The binder, an antibody Fv, covers a patch of helices and loops on a phosphopantetheine-binding protein from Betaproteobacteria. This surface combines exposed hydrophobic side chains with acidic groups and accessible backbone.

Target sequence: MNLLFSEEAASLASHIETSAYLAPGELVSTAPLFSAGIIDSMSLIELIAFTEKRFDIRVPAEDITLDNWDSLERILAYIARKRG

Starting Fv: VH: QVQLQESGPGLVKPSETLSLTCTVSGGSISSGNYDWGWIRQPPGKGLEWIGSISHRGNTIYNPSLKSRVTISVDTSKNQFSLKMNSMTAADTAVYYCARTLDPIDPDDGIFHIMTFGYWGQGTLVTVSS VL: QSALTQPPSVSGAPGQRVAISCTGSSANRGAASSGHWYQQLPRTAPKLLIYGSSKRHSGVPDRFSGSQSGTSASLVITGLQPEDEADYFCQSGYYSLNKLVFGTGTKVTVL

Predicted structure:
Amino acid sequence: MNLLFSEEAASLASHIETSAYLAPGELVSTAPLFSAGIIDSMSLIELIAFTEKRFDIRVPAEDITLDNWDSLERILAYIARKRG
Amino acid sequence: QVQLQESGPGLVKPSETLSLTCTVSGGSISSGNYDWGWIRQPPGKGLEWIGSISHRGNTIYNPSLKSRVTISVDTSKNQFSLKMNSMTAADTAVYYCARTLDPIDPDDGIFHIMTFGYWGQGTLVTVSS
Amino acid sequence: QSALTQPPSVSGAPGQRVAISCTGSSANRGAASSGHWYQQLPRTAPKLLIYGSSKRHSGVPDRFSGSQSGTSASLVITGLQPEDEADYFCQSGYYSLNKLVFGTGTKVTVL
Repeated sequence: MNLLFSEEAASLASHIETSAYLAPGELVSTAPLFSAGIIDSMSLIELIAFTEKRFDIRVPAEDITLDNWDSLERILAYIARKRG
Repeated sequence: QVQLQESGPGLVKPSETLSLTCTVSGGSISSGNYDWGWIRQPPGKGLEWIGSISHRGNTIYNPSLKSRVTISVDTSKNQFSLKMNSMTAADTAVYYCARTLDPIDPDDGIFHIMTFGYWGQGTLVTVSS
Repeated sequence: QSALTQPPSVSGAPGQRVAISCTGSSANRGAASSGHWYQQLPRTAPKLLIYGSSKRHSGVPDRFSGSQSGTSASLVITGLQPEDEADYFCQSGYYSLNKLVFGTGTKVTVL
């Protein structure tokens, strides 16, 4: 069932757009976030906390990397790996 | 190298507002991915984080203090500031400003957040009638 | 709303090894702990020693080392020197939003 995941992906995108001062729908899923300066470390902390609650996962410190968190696409792939 | 210096009154009356400024030299608040924090230490006690502000102006506060704390940045003066309302004797402390290291570690790619590598000298604020 | 717990004091003779524990509750952790460590000499600002559990900040002698297991971190000082007499504070590297937490502090005494 992937419809629920699509709704969850939309909630992540909305959270990132708010944090980055982007208009709704403006976020490109492959666009770099932290490395492009679109979000800062504070926004990353909030995004991780939002993600843990929204997807009911735990993110250990060693998983907080650019490979996992520097775009919406990478975050969604990370969440899929954590859920199994 | 970056240097930080706290300034503001050393004495504040109960119920009044504390206003402190951290002046940054040897580096720019608006460049890099650094976070800028305020930490306090009551005499003879441990460290308490008050809050931090990013180079983009985003803030995060200690929940026990957030109702009365505001941190702001003035990039034109290369300063960031702390305002804390409703001061009491329990707020008597040395107040430090600090800057983090770059959160991205080049060796392992892991974010190391709130690693306060550079500190001001601290300024004692006493709350007394 | 738990703090990171450290022993109030540890002591050792010059040349000995001392270890300082830093234990957090699960309520203080969102992401896994990447403990940071600060040294505070009397009447001075804290100085960063260790970040990311085990990485030494620039200029920190090799006798200082850090490690982490689960929600517990440890700072080890080998070859204890008189100038190591100070207060030591751990800090969580990341935790739940709204909680950057320093440990309760440990006084190291050199006998």

Binder residues are labelled heavy or light and numbered sequentially along each chain; unlabelled residues belong to the target. Initially, CDR-H2 hydrogen-bonds around Asp40, CDR-H3 lies against Phe34, Leu44, Ile64 and Leu66, and both loops reach Met42 and Ile45. All structures and binding changes here are computational predictions rather than observations. Each design is compared with its parent, the best design so far.

## Design 1: CDR-H2 and CDR-H3

The heavy N58I/F111S variant shows poorer predicted binding. Heavy Ile58 cannot keep the asparagine's hydrogen bonds to Tyr21 and Asp40. Heavy Phe111 lay against Phe34, Leu44 and Ile64 through Leu66, whereas serine only grazes the target. Losing the ring is a plausible cause, although neither substitution is tested alone.

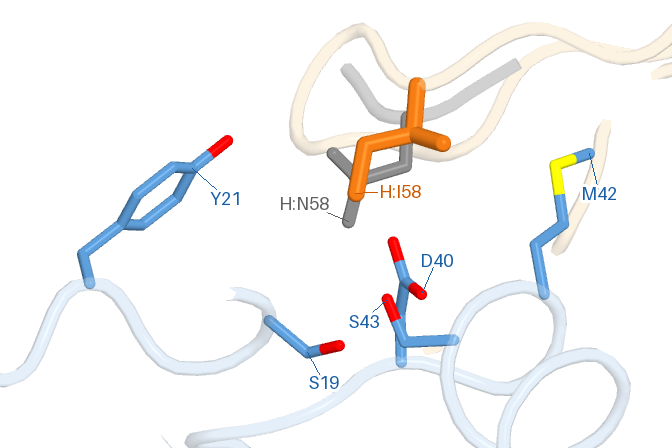
Heavy N58I near Tyr21, Asp40 and Met42, with the old side chain gray, the new one orange and target residues blue. Throughout, dashed lines are the polar contacts of just the one model drawn; the text counts only contacts that most of the models share.

## Design 2: CDR-H2 and CDR-L1

Heavy N58H with light G30W is predicted to make binding neither tighter nor looser, so the parent stays. Heavy His58, still polar, keeps a hydrogen bond to Asp40 and exchanges Tyr21 for Ser43. Despite its bulk, light Trp30 only brushes Arg58, as glycine did.

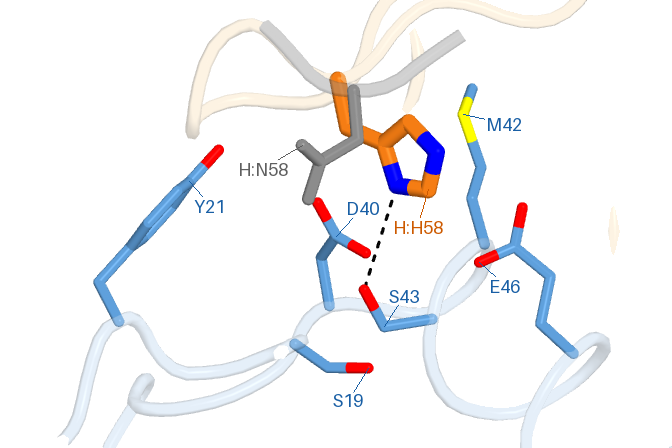
Heavy N58H beside Tyr21, Asp40, Met42 and Ser43.

## Design 3: CDR-H3 and CDR-L3

With heavy M114L and light N98R, computed affinity increases. Heavy Leu114 retains methionine's contact with Met42 and adds Ile45. Light Asn98 had no stable partner, but the longer, positive arginine forms a salt bridge with Glu46. Either the packing or the charge pairing could account for the gain, and both substitutions carry forward.

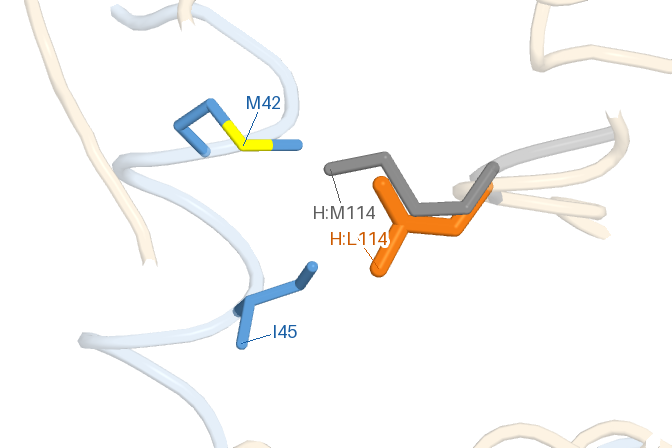
Heavy M114L with Met42 and Ile45.

## Design 4: CDR-H2 and CDR-L3

For heavy S54N with light S96A, predicted binding moves downward. Heavy Asn54 still hydrogen-bonds to Asp40, but nearby heavy Arg56 trades its bonds to the Gly37 and Ile38 backbone for a salt bridge with Asp40. In the parent, light Ser96 touches Ala49 and hydrogen-bonds to Glu52; alanine, lacking the hydroxyl, does neither.

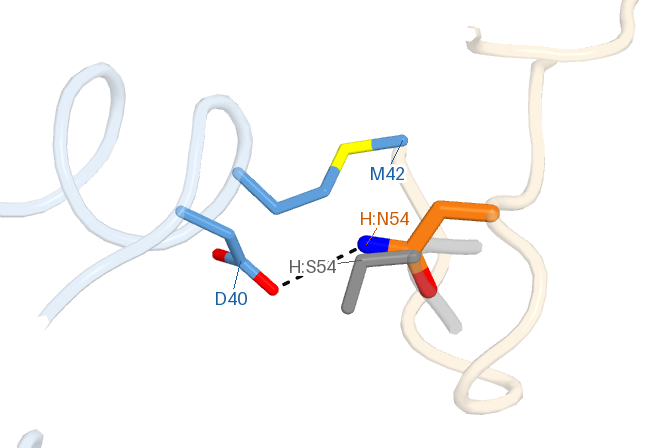
Heavy S54N next to Asp40 and Met42.

## Design 5: CDR-L3

The light S96R/R98F variant shows poorer modelled binding. Light Arg96 forms a salt bridge with Glu52 and bonds to the Val59 backbone, but brings positive charge close to Arg58. Light Phe98 rests on Ile45, giving up the Glu46 salt bridge. Repulsion and the lost charge pair may outweigh the additions.

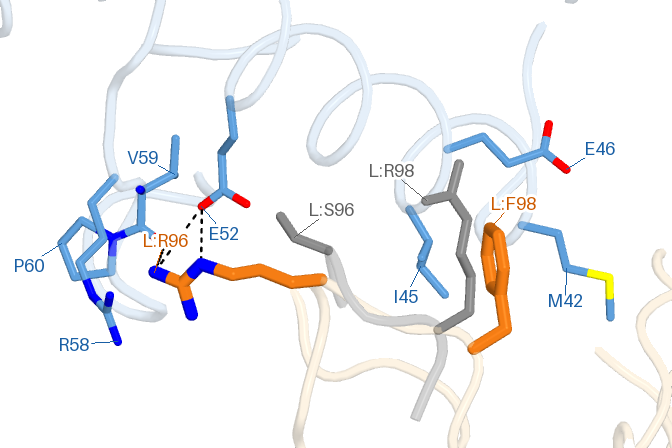
Light S96R/R98F among Ile45, Glu46, Glu52 and Arg58.

## Design 6: CDR-H2 and CDR-H3

Heavy S54K/P103I is expected to make the Fv a far looser binder than the parent. Heavy Ser54 hydrogen-bonded to Asp40, and heavy Pro103 lay against Phe34 and Ser41. The variant cannot be placed reliably on the target, so contacts offer no explanation. Lysine may crowd a small site, or removing proline may loosen CDR-H3.

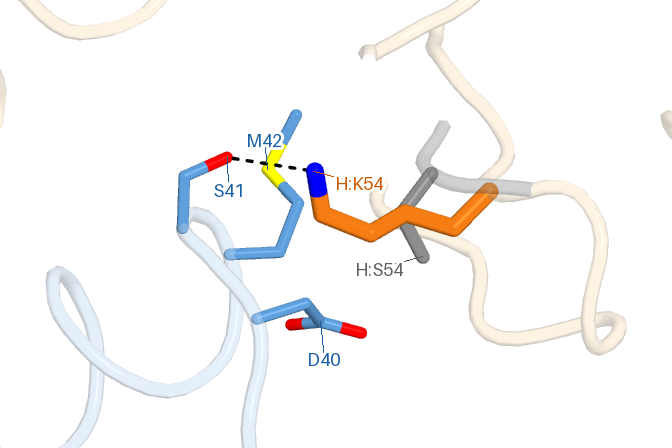
Heavy S54K shown with Asp40, Ser41 and Met42.

## Design 7: CDR-H2 and CDR-L1

With heavy I60R and light G30D, predicted affinity decreases. Heavy Arg60 gains a salt bridge to Glu46 but loses isoleucine's packing against Ile45. Light Asp30 lacks even glycine's faint contact with Glu52 and Arg58. Since light Arg98 already pairs with Glu46 in the parent, another charge may poorly repay the lost hydrophobic contact.

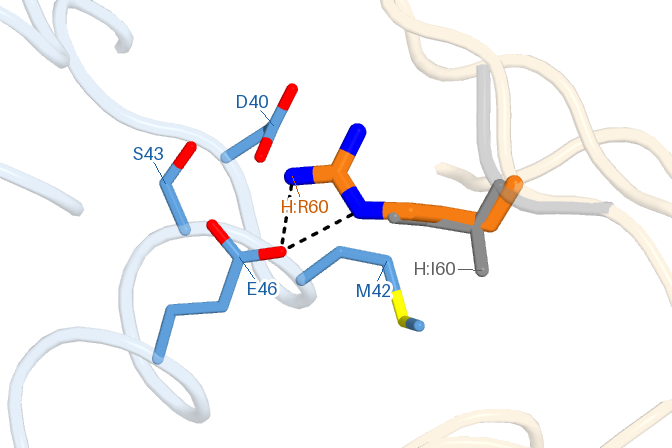
Heavy I60R near Met42 and Glu46, with the old binder superimposed on the new pose.

## Design 8: CDR-H2 and CDR-L3

Heavy R56Y with light Y95R sends computed binding downward. Heavy Tyr56 preserves the bonds to the Gly37 and Ile38 backbone and lies more broadly along that loop. Light Arg95 reaches Glu52 and the Val59 backbone but abandons tyrosine's packing against Ile45 and Ile64. Uncovering those nonpolar side chains may be the cost.

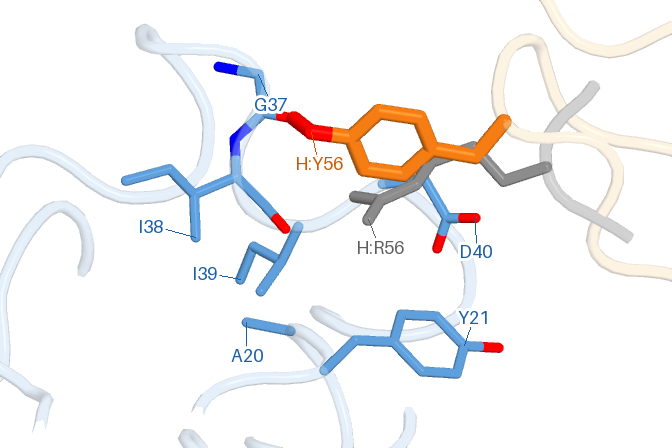
Heavy R56Y along Gly37, Ile38, Ile39 and Asp40.

## Design 9: CDR-H2 and CDR-H3

The heavy N58Y/I104Y variant shows essentially unchanged predicted binding and is not kept. Heavy Tyr58 replaces hydrogen bonds to Asp40 and Ser43 with packing against Met42, Ser43 and Glu46. Heavy Tyr104 retains Leu66 but loses Phe34. The hydrogen bonds at heavy position 58 thus appear replaceable, at least in this pairing.

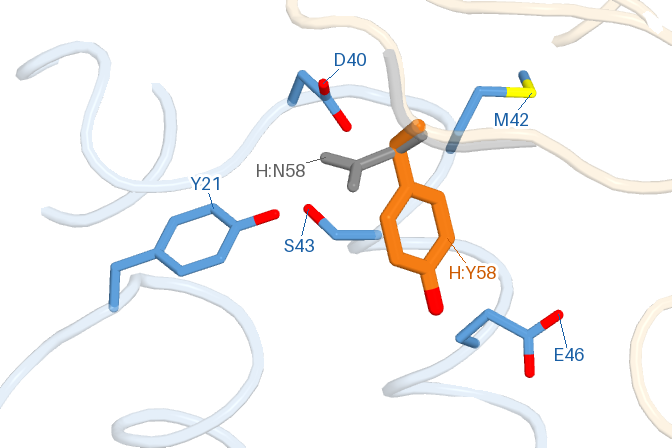
Heavy N58Y beside Asp40, Met42, Ser43 and Glu46.

## Design 10: CDR-H3 and CDR-L3

Heavy G109A with light Y95R is predicted to loosen binding. Heavy Ala109 packs and forms a backbone hydrogen bond with Leu66, which glycine only skimmed. Light Arg95 again exchanges Ile45 and Ile64 for a Glu52 salt bridge, here close to the like charge of Arg58. The binder also shifts on the target, complicating any single explanation.

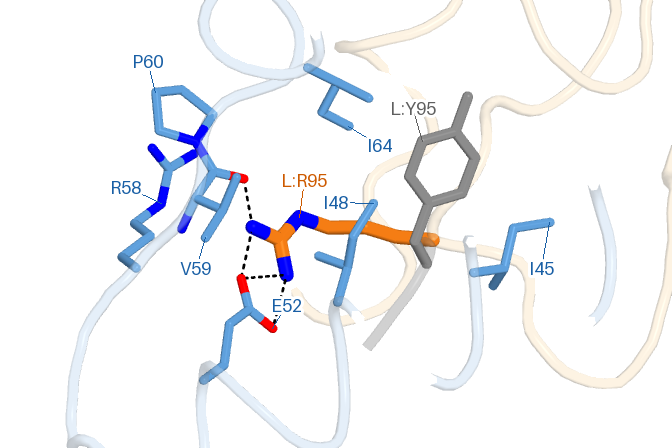
Light Y95R among Ile45, Glu52, Arg58 and Ile64.

## Design 11: CDR-H3 and CDR-L1

With heavy P103K and light G30S, modelled affinity decreases. Heavy Lys103 loses proline's contacts with Phe34 and Ser41, and heavy Asn33 also leaves Phe34. Light Ser30 remains marginal beside Arg58. Reduced cover over the aromatic Phe34 seems the likelier cause.

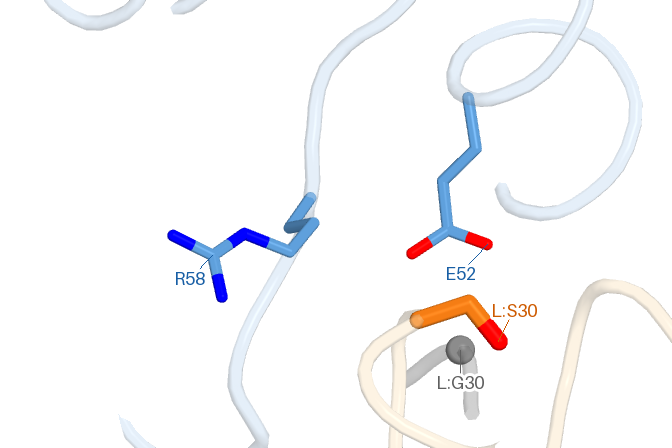
Light G30S near Glu52 and Arg58.

## Design 12: CDR-H3 and CDR-L3

For heavy G109A with light Y95I, predicted binding moves sharply downward. Heavy Ala109 touches Leu66, and light Ile95 meets Ile45 and Ile64 just as tyrosine did. Some contacts disappear elsewhere, including heavy Arg56's bond to Gly37, but these do not explain so large a drop. The shape of the tyrosine ring may matter beyond its hydrophobicity.

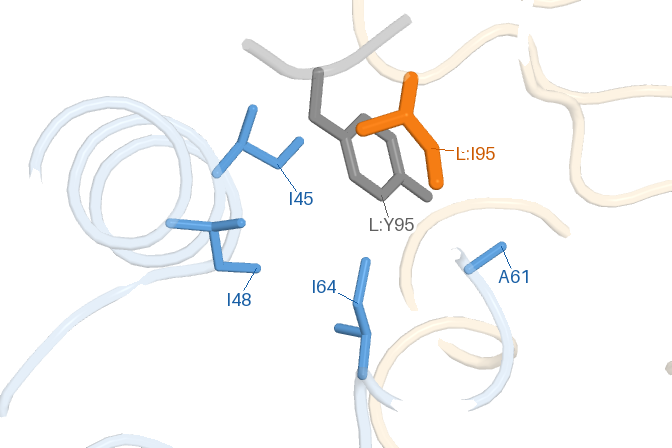
Light Y95I with Ile45, Ile48 and Ile64.

## Design 13: CDR-H2 and CDR-L3

The variant combining heavy I53V and light S96R shows poorer computed binding. The shorter heavy Val53 loses only a glancing contact with Met42. Light Arg96 again pairs with Glu52 while approaching Arg58. Because light Arg98 is retained this time, suspicion grows that arginine suits this mixed-charge site less well than serine.

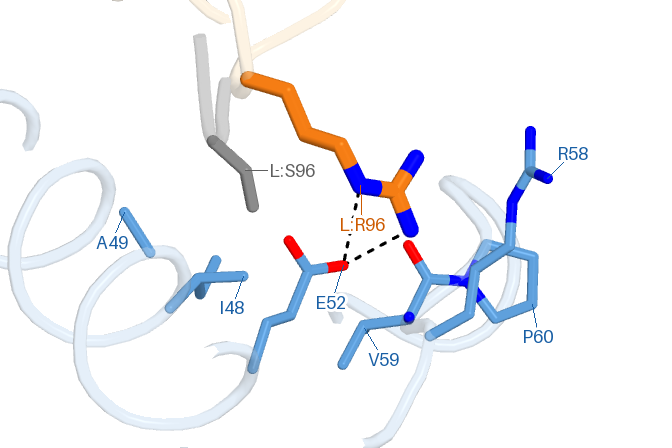
Light S96R near Ala49, Glu52, Arg58 and Val59.

## Design 14: CDR-H3 and CDR-L3

Heavy I104L with light G93F is expected to make the Fv a tighter binder. Heavy Leu104 keeps Leu66 and releases Phe34, while heavy Gly109 gains a backbone hydrogen bond with Leu66. Light Phe93 places a ring against Ile45 where glycine made no lasting contact, plausibly burying more hydrophobic surface. The pair carries forward together.

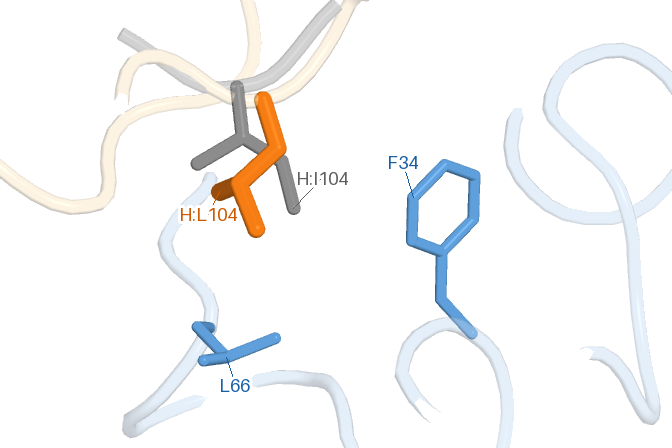
Heavy I104L with Phe34 and Leu66.

## Design 15: CDR-H3

The heavy D107N/H112Y variant's predicted affinity increases, and it becomes the parent. Neither position engages the target consistently before or after, so contacts do not explain the gain. Removing a negative charge may help against an acidic surface, or either substitution may steady the loop.

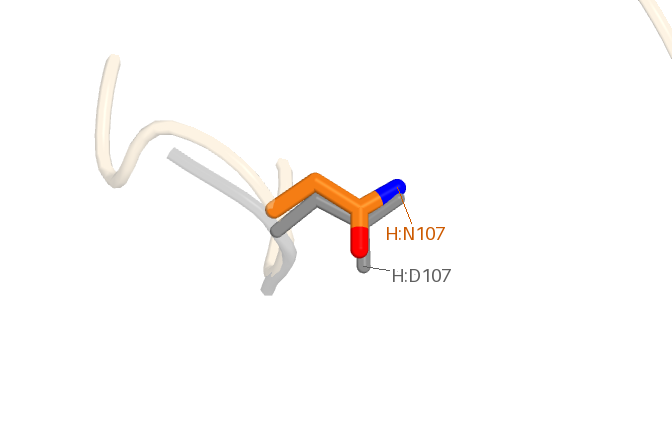
Heavy D107N, with no target residue near enough to draw.

## Design 16: CDR-H3

Heavy L104I/G109Y moves modelled binding downward. Restored heavy Ile104 touches Phe34 and Ser35 as well as Leu66, and heavy Tyr109 adds packing against Leu66 while keeping the backbone bond. However, heavy Arg56 loses its bond to Gly37, heavy Ile60 leaves Ile45, and light Ala31 loses its bond to Glu52. Local gains may therefore disturb the wider fit.

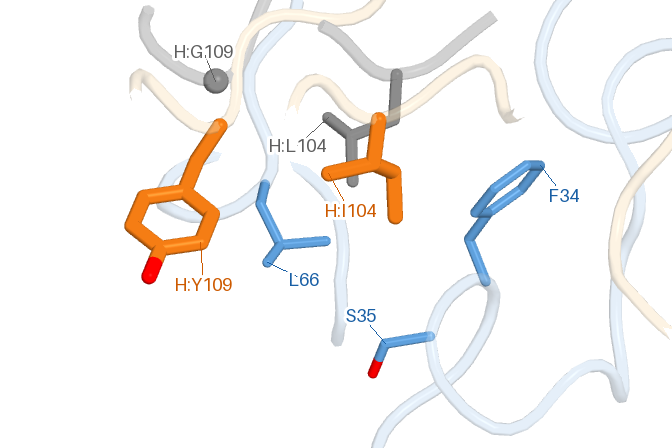
Heavy L104I/G109Y beside Phe34, Ser35 and Leu66.

## What the target wants

Design 15 is the best overall, carrying heavy I104L/D107N/H112Y/M114L and light G93F/N98R. Its predicted binding is far better than that of the starting Fv, and its interface is modelled with confidence.

Final Fv: VH: QVQLQESGPGLVKPSETLSLTCTVSGGSISSGNYDWGWIRQPPGKGLEWIGSISHRGNTIYNPSLKSRVTISVDTSKNQFSLKMNSMTAADTAVYYCARTLDPLDPNDGIFYILTFGYWGQGTLVTVSS VL: QSALTQPPSVSGAPGQRVAISCTGSSANRGAASSGHWYQQLPRTAPKLLIYGSSKRHSGVPDRFSGSQSGTSASLVITGLQPEDEADYFCQSFYYSLRKLVFGTGTKVTVL

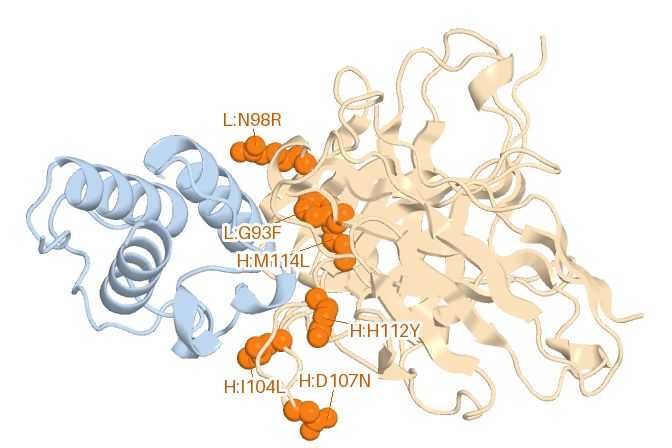
The final complex, with the target pale blue, the binder pale orange and side chains that differ from the start as orange spheres.

The predictions favor nonpolar cover over the target's hydrophobic patch. Heavy Pro103, Leu104 and Phe111 share the region around Phe34 and Leu66, while heavy Ile60 and Ile113 and the rings of light Phe93 and Tyr95 surround Ile45. Polar groups complete the interface: heavy Asp35 bonds to Ser41, the compact heavy Ser54 and Asn58 to Asp40, and heavy Arg56 to the loop backbone, while light Arg98 pairs with Glu46. Heavy position 58 appears to tolerate histidine or tyrosine.

Since substitutions come in pairs, individual effects remain inferences. With that caution, the predictions favor keeping glycine at heavy 109 and serine at heavy 54 and light 96. They disfavor removing the rings at heavy 103, heavy 111 and light 95, trading Ile45 packing for a salt bridge, and adding positive charge beside Arg58.